Researcher: The target is protein MIX23 from Tetranychidae, with this sequence: MSETNLLSCDDLLAFQDAMLKMRKVDDNIIYALNSTISIDAHKNDVSLLTRDCKDLWHQLNESYNNREKAIKHCISAVTEKMKQLKAEKDNTEVFKKLKKEQLRLRSFQKELSVEEVVKDRSKKVFYERCRNYYRPPIDTET

The starting minibinder is: QSNRIYPGLSPSANAIFNVFDDIELDMAEVLIDLQLEAEETGTEAAKEAVRAFKAVERPIEEKFYETRIRLEQ

Modeller: All structures and outcomes here are computed predictions, plausible but unconfirmed by measurement.

Researcher: In the binder's second helix, Arg58 lies against target Asp120 and forms a salt bridge with it. Does swapping arginine 58 to asparagine give a weaker or stronger partner?

Modeller: Far weaker, the prediction suggests, with no reliable bound arrangement. Asparagine is short and neutral, so it probably cannot replace arginine's reach or its attraction to the aspartate. The starting sequence remains the working design.

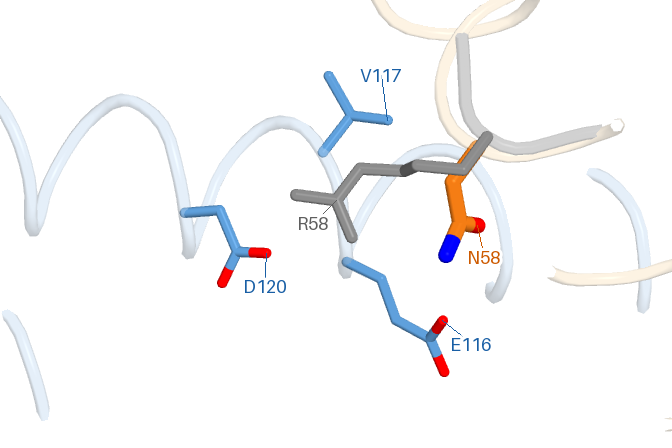
Arginine 58 to asparagine, overlaid on the earlier pose near target Val117 and Asp120, with the old side chain gray, the new one orange and target residues blue. These views use one predicted model apiece and draw its polar contacts as dashes; the description keeps to bonds found in a majority of the models.

Researcher: Leu25, in the binder's first helix, rests against target Arg106 and Ser107. Would leucine 25 to aspartate hurt binding?

Modeller: No, it is predicted to have little effect, and leucine stays. Asp25 touches only Arg106, while binder Tyr6 gains contact with target Leu20. A negative charge near the arginine may offset the lost nonpolar surface, although no salt bridge appears.

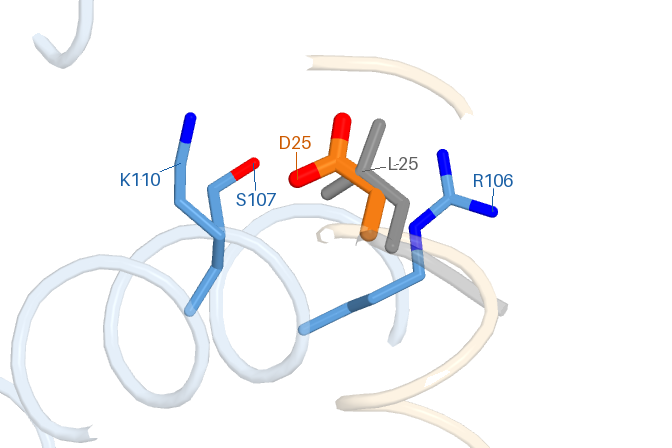
Leucine 25 to aspartate, beside target Arg106, Ser107 and Lys110.

Researcher: At that same spot, does leucine 25 to glutamine make a better binder?

Modeller: No, a far worse one in the model, which cannot place it with confidence. Glutamine may give up leucine's hydrophobic packing without offering a compensating charge.

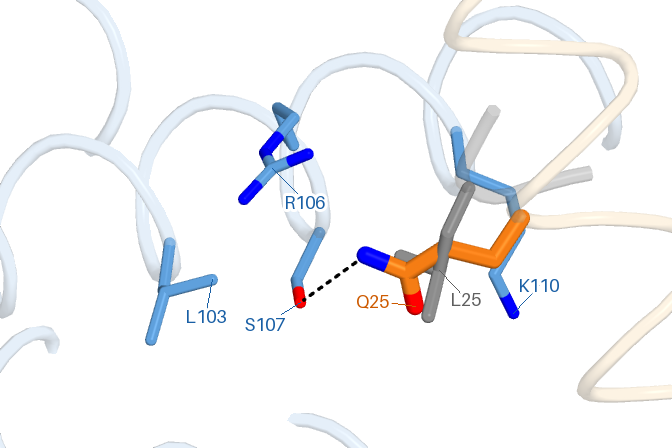
Leucine 25 to glutamine, near target Leu103, Arg106, Ser107 and Lys110.

Researcher: Does leucine 25 to phenylalanine undermine what the working design does around target Arg106 and Ser107?

Modeller: Yes, predicted binding is worse. The ring keeps those neighbours and also reaches target Leu103, so the contacts alone don't explain the decline. Its rigid bulk may fit less comfortably.

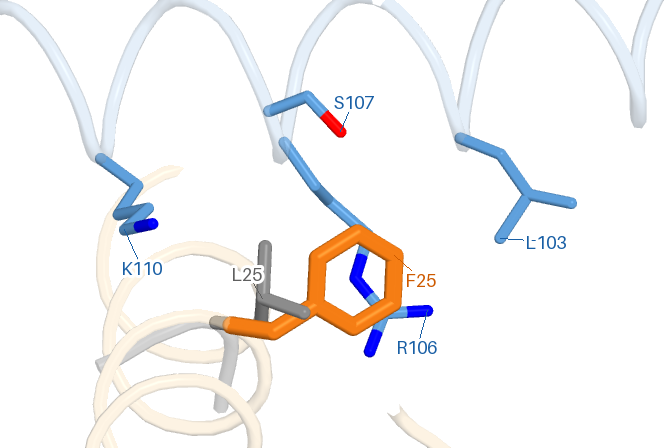
Leucine 25 to phenylalanine, with target Leu103, Arg106, Ser107 and Lys110.

Researcher: Binder Leu31, in the first helix, touches target Gln109. What should leucine 31 to alanine do to complex formation?

Modeller: Complex formation is predicted to be strongly disfavoured, and no dependable pose emerges. Alanine suits a helix, but its methyl group is probably too small to cover Gln109.

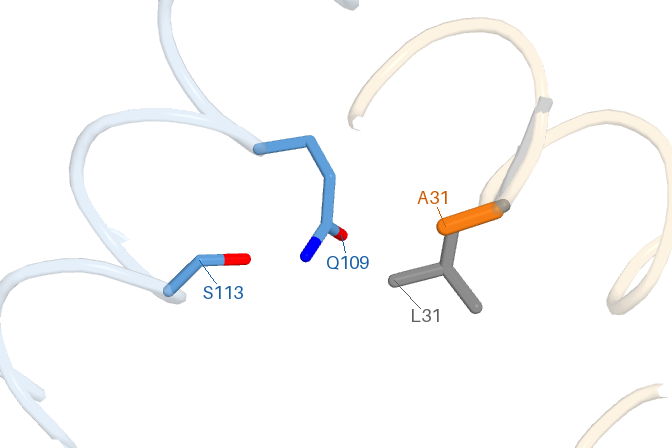
Leucine 31 to alanine, overlaid on the earlier pose by target Gln109 and Ser113.

Researcher: Glu57, in the binder's second helix, hydrogen-bonds to target Ser113. How does predicted affinity change with glutamate 57 to phenylalanine?

Modeller: Predicted affinity falls sharply, leaving the binder's placement uncertain. Phenylalanine cannot make that hydrogen bond, and its large ring may sit poorly beside the serine's hydroxyl.

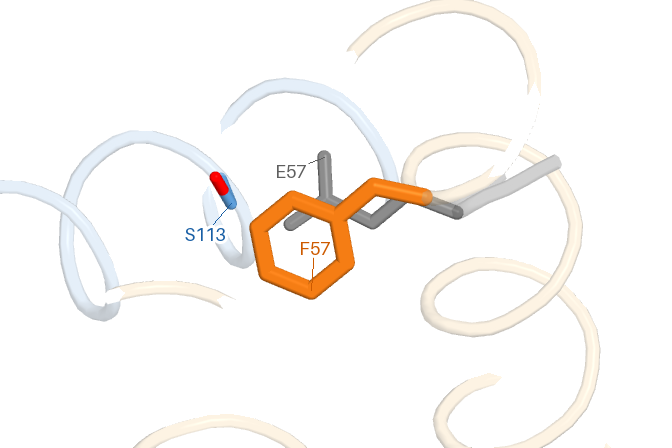
Glutamate 57 to phenylalanine, beside target Ser113.

Researcher: Ala28, in the binder's first helix, nestles among target Arg106, Gln109 and Lys110. Is the design with alanine 28 to histidine a weaker or stronger partner?

Modeller: Much weaker, it appears from the model, which finds no convincing way to seat it. Alanine likely lets the helices approach closely, leaving little room for a ring.

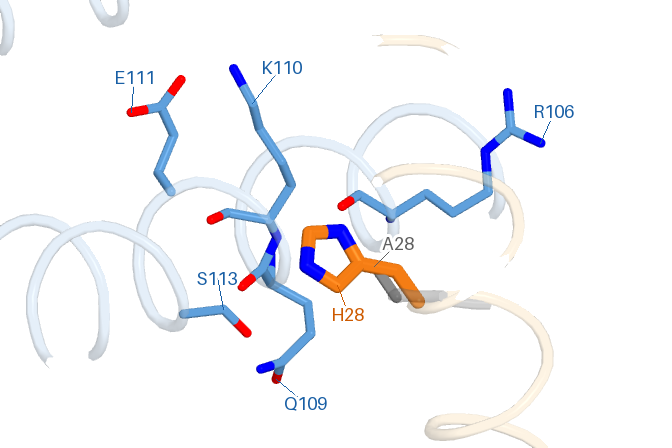
Alanine 28 to histidine, overlaid on the earlier pose among target Arg106, Gln109 and Lys110.

Researcher: Binder Glu24, in the first helix, lies along target Lys110 and makes a salt bridge to it. Would glutamate 24 to asparagine hurt how the binder sticks?

Modeller: Yes, it's predicted to hurt badly, and the bound geometry becomes unclear. The shorter, uncharged amide presumably loses the attraction to the lysine's positive tip.

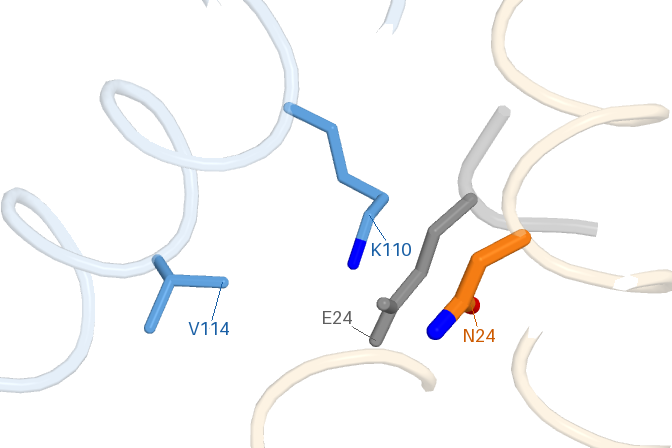
Glutamate 24 to asparagine, near target Lys110 and Val114.

Researcher: Further along that helix, binder Ile32 meets target Leu105, Arg106 and Gln109. Does isoleucine 32 to aspartate improve the binder?

Modeller: No, it is predicted to be far worse, with no trustworthy pose. Even with an arginine nearby, pressing a carboxylate against leucine probably costs both hydration and hydrophobic packing.

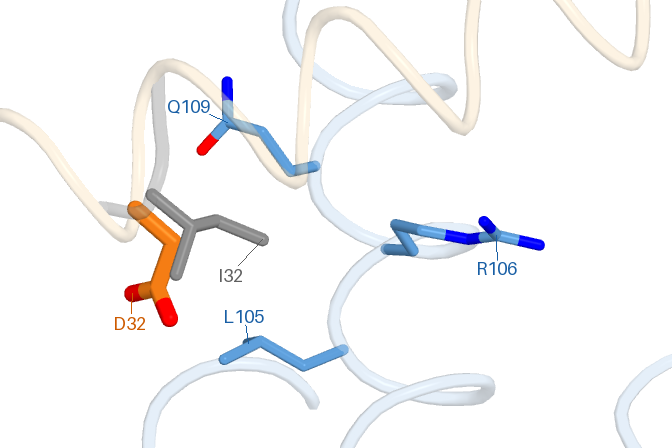
Isoleucine 32 to aspartate, overlaid on the earlier pose by target Leu105, Arg106 and Gln109.

Researcher: Arg4, in a binder loop, forms a salt bridge with target Asp17. Does arginine 4 to isoleucine undermine the working design?

Modeller: Yes, severely, according to the prediction, and the complex is no longer well defined. Isoleucine cannot pair with aspartate, so the loop may lose its tether to this separate stretch of the target.

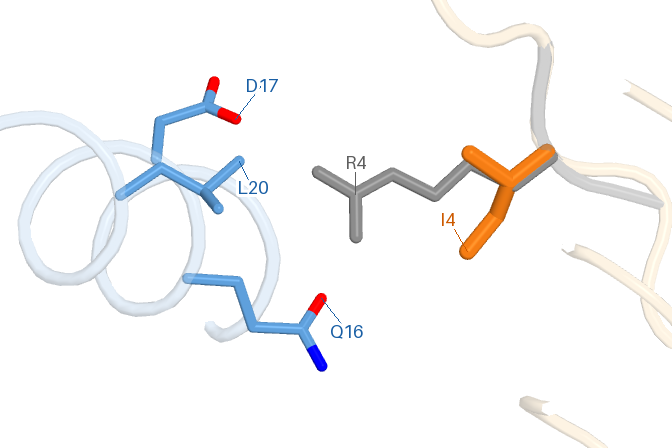
Arginine 4 to isoleucine, overlaid on the earlier pose near target Gln16, Asp17 and Leu20.

Researcher: For that same partner of target Asp17, predict the effect of arginine 4 to tyrosine on complex formation.

Modeller: It is expected to be heavily disfavoured, again without a secure placement. Tyrosine is large and can donate a hydrogen bond, so the missing ingredient is probably positive charge.

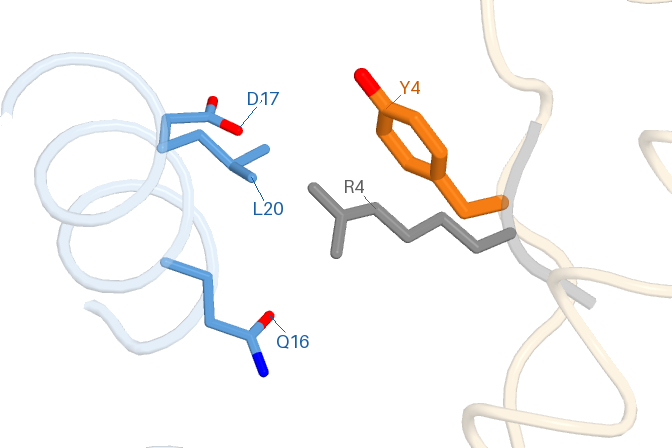
Arginine 4 to tyrosine, overlaid on the earlier pose near target Gln16, Asp17 and Leu20.

Researcher: Glu29, in the binder's first helix, makes a salt bridge with target Arg106. Describe the change in predicted affinity from glutamate 29 to glutamine.

Modeller: Predicted affinity rises, and this becomes the working design. Gln29 rests against Arg106 without the salt bridge. The contacts don't explain the gain, but this binder helix is very acidic, and a neutral, polar residue may ease repulsion within it.

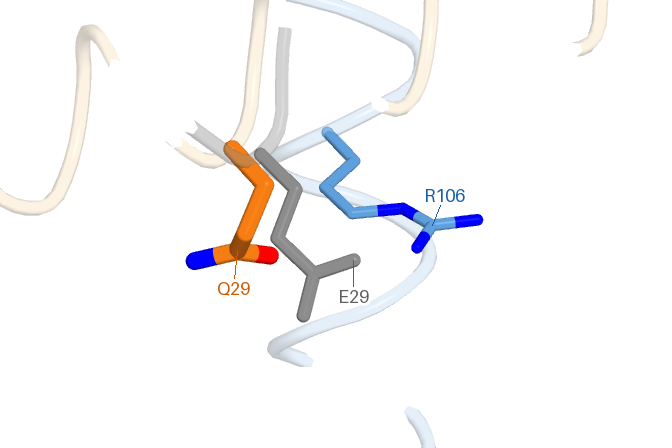
Glutamate 29 to glutamine, beside target Arg106.

Researcher: With Gln29 carried forward, return to binder Glu24, the charge partner of target Lys110. Does glutamate 24 to leucine give weaker or stronger binding?

Modeller: Far weaker, as modelled, with no clear docking arrangement. Leucine could in principle lie along the lysine's carbon chain, but like asparagine it lacks the negative charge that seems to matter here.

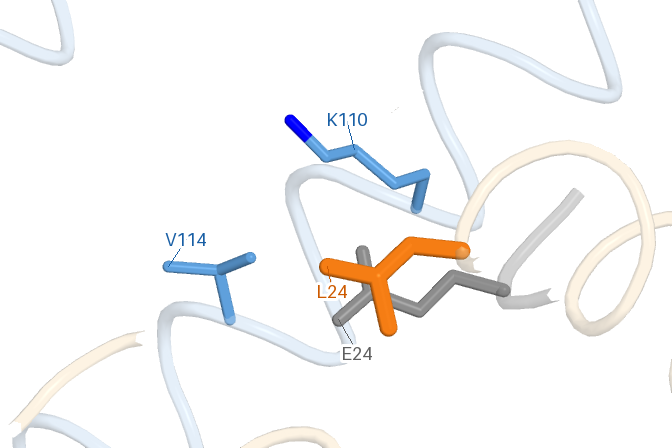
Glutamate 24 to leucine, near target Lys110 and Val114.

Researcher: Would leucine 31 to threonine, where the binder touches target Gln109, hurt its grip?

Modeller: Yes, it is expected to hurt greatly, and the pose is unresolved. Threonine could offer a hydrogen bond, but like alanine it is shorter than leucine, which suggests that nonpolar reach counts here.

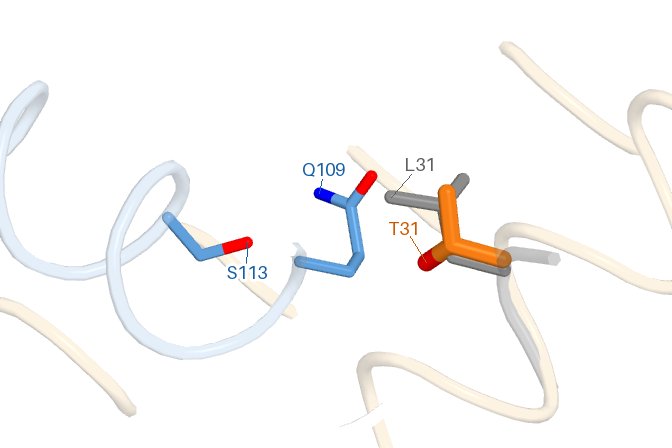
Leucine 31 to threonine, overlaid on the earlier pose by target Gln109 and Ser113.

Researcher: Binder Gln29 now leans on target Arg106. Does glutamine 29 to leucine make a better binder?

Modeller: No, a much worse one by prediction. Leu29 still touches Arg106, and binder Asp26 even gains a salt bridge to that arginine, so the contacts don't account for the loss. With glutamate and glutamine both faring better, the position may need polarity.

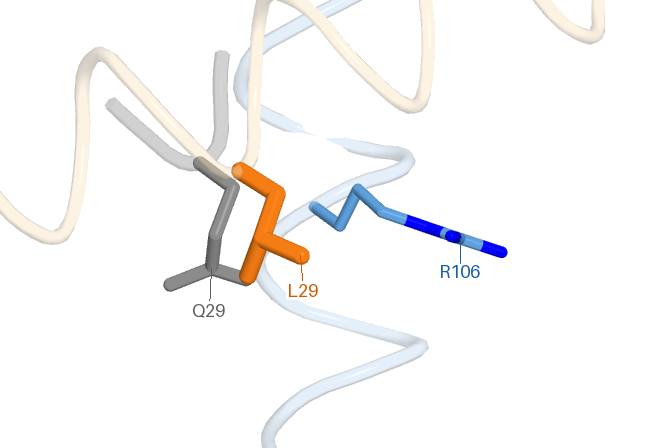
Glutamine 29 to leucine, beside target Arg106.

Researcher: Glu62, in the binder's second helix, sits against target Val117. Does glutamate 62 to arginine undermine what the working design does well?

Modeller: Yes, predicted binding suffers greatly, and the model cannot settle on a placement. Reversing the charge may bring repulsion from binder Arg58, a helical turn away, or from this lysine- and arginine-rich target helix.

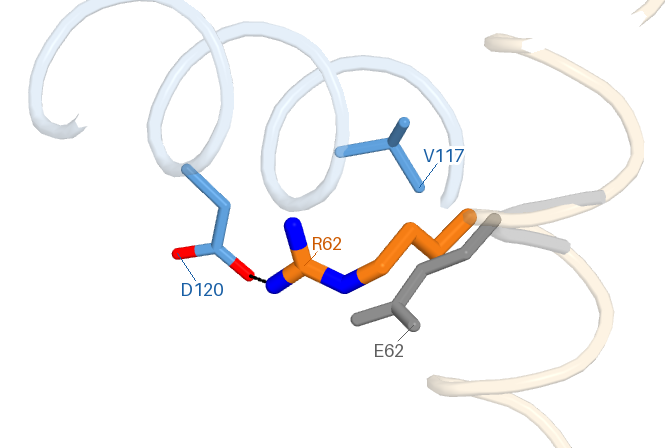
Glutamate 62 to arginine, near target Val117 and Asp120.

Researcher: Back at binder Ile32, against target Leu105, Arg106 and Gln109, what should isoleucine 32 to methionine do to complex formation?

Modeller: It is predicted to be strongly disfavoured. Methionine touches the same residues, so the contacts offer no explanation. Perhaps a flexible, unbranched chain fills the site less snugly than compact isoleucine.

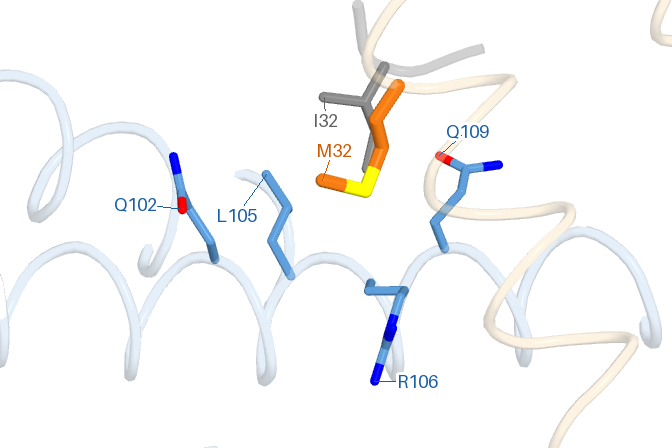
Isoleucine 32 to methionine, with target Gln102, Leu105, Arg106 and Gln109.

Researcher: Binder Ala28 has target Arg106, Gln109 and Lys110 around it. What happens to predicted affinity with alanine 28 to glutamate?

Modeller: Predicted affinity drops steeply, with no credible bound arrangement. The positive neighbours might seem to invite an acid, but as with histidine, space is the likely limit.

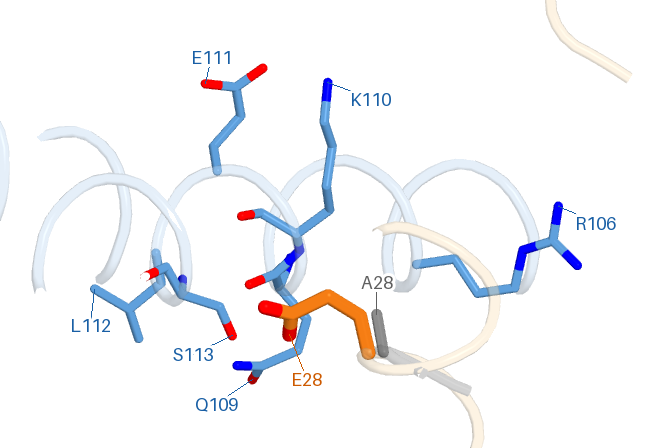
Alanine 28 to glutamate, overlaid on the earlier pose among target Arg106, Gln109 and Lys110.

Researcher: Glu61, in the binder's second helix, only grazes target Lys110, Ser113, Val114 and Val117. Does glutamate 61 to leucine make a weaker or stronger partner?

Modeller: Stronger, the prediction suggests, and the swap joins the working design. Leu61 settles against Ser113 and Val117, and binder Arg68 no longer sits close to the like charge of target Lys110. Leucine probably suits the valine's nonpolar surface better than a carboxylate does, and reduced repulsion may help too.

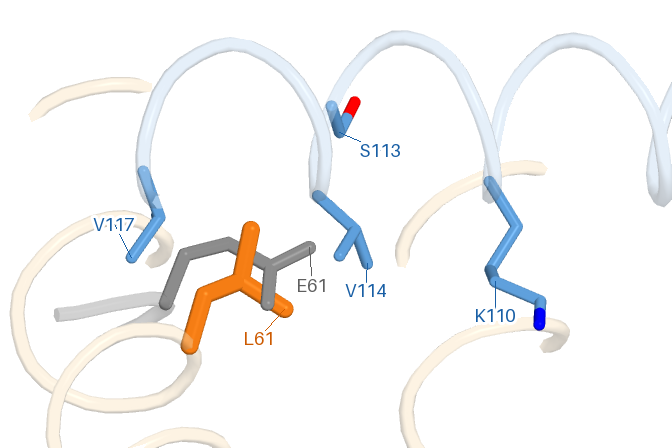
Glutamate 61 to leucine, with target Lys110, Ser113, Val114 and Val117.

Researcher: Which design comes out best overall?

Modeller: The one combining glutamate 29 to glutamine with glutamate 61 to leucine. It is predicted to bind far better than the start, with a confidently modelled interface.

Its sequence is: QSNRIYPGLSPSANAIFNVFDDIELDMAQVLIDLQLEAEETGTEAAKEAVRAFKAVERPILEKFYETRIRLEQ

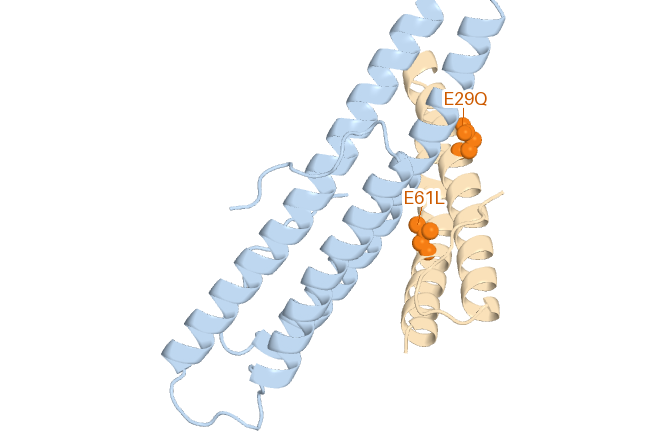
The final complex, with the target pale blue, the binder pale orange, and the changed side chains Gln29 and Leu61 as orange spheres.

Researcher: What does this target want from a binder?

Modeller: The predictions favour close packing along the target helix from Leu105 to Arg121, supported by specific charge pairs: binder Arg4 with target Asp17, binder Glu24 with target Lys110, and binder Arg58 with target Asp120.

On the binder's first helix, they favour tiny alanine at 28, leucine's reach at 31, branched isoleucine at 32 and neutral, polar glutamine at 29. Position 25 accepts leucine or aspartate. On the second helix, they favour hydrophobic leucine at 61, facing target Ser113 and Val117, with glutamates retained at 57 and 62. Binder Tyr65 and Ile69 extend the contact to target Arg121, though no swap tests them.

The predictions argue against neutralising those charge pairs, enlarging position 28, shortening 31, putting aspartate or methionine at 32, or reversing the charge at 62. They also disfavour glutamine at 25, phenylalanine at 25 or 57, and leucine at 29. Added hydrophobic surface appears to pay where it meets a matching patch on the target, as at Val117.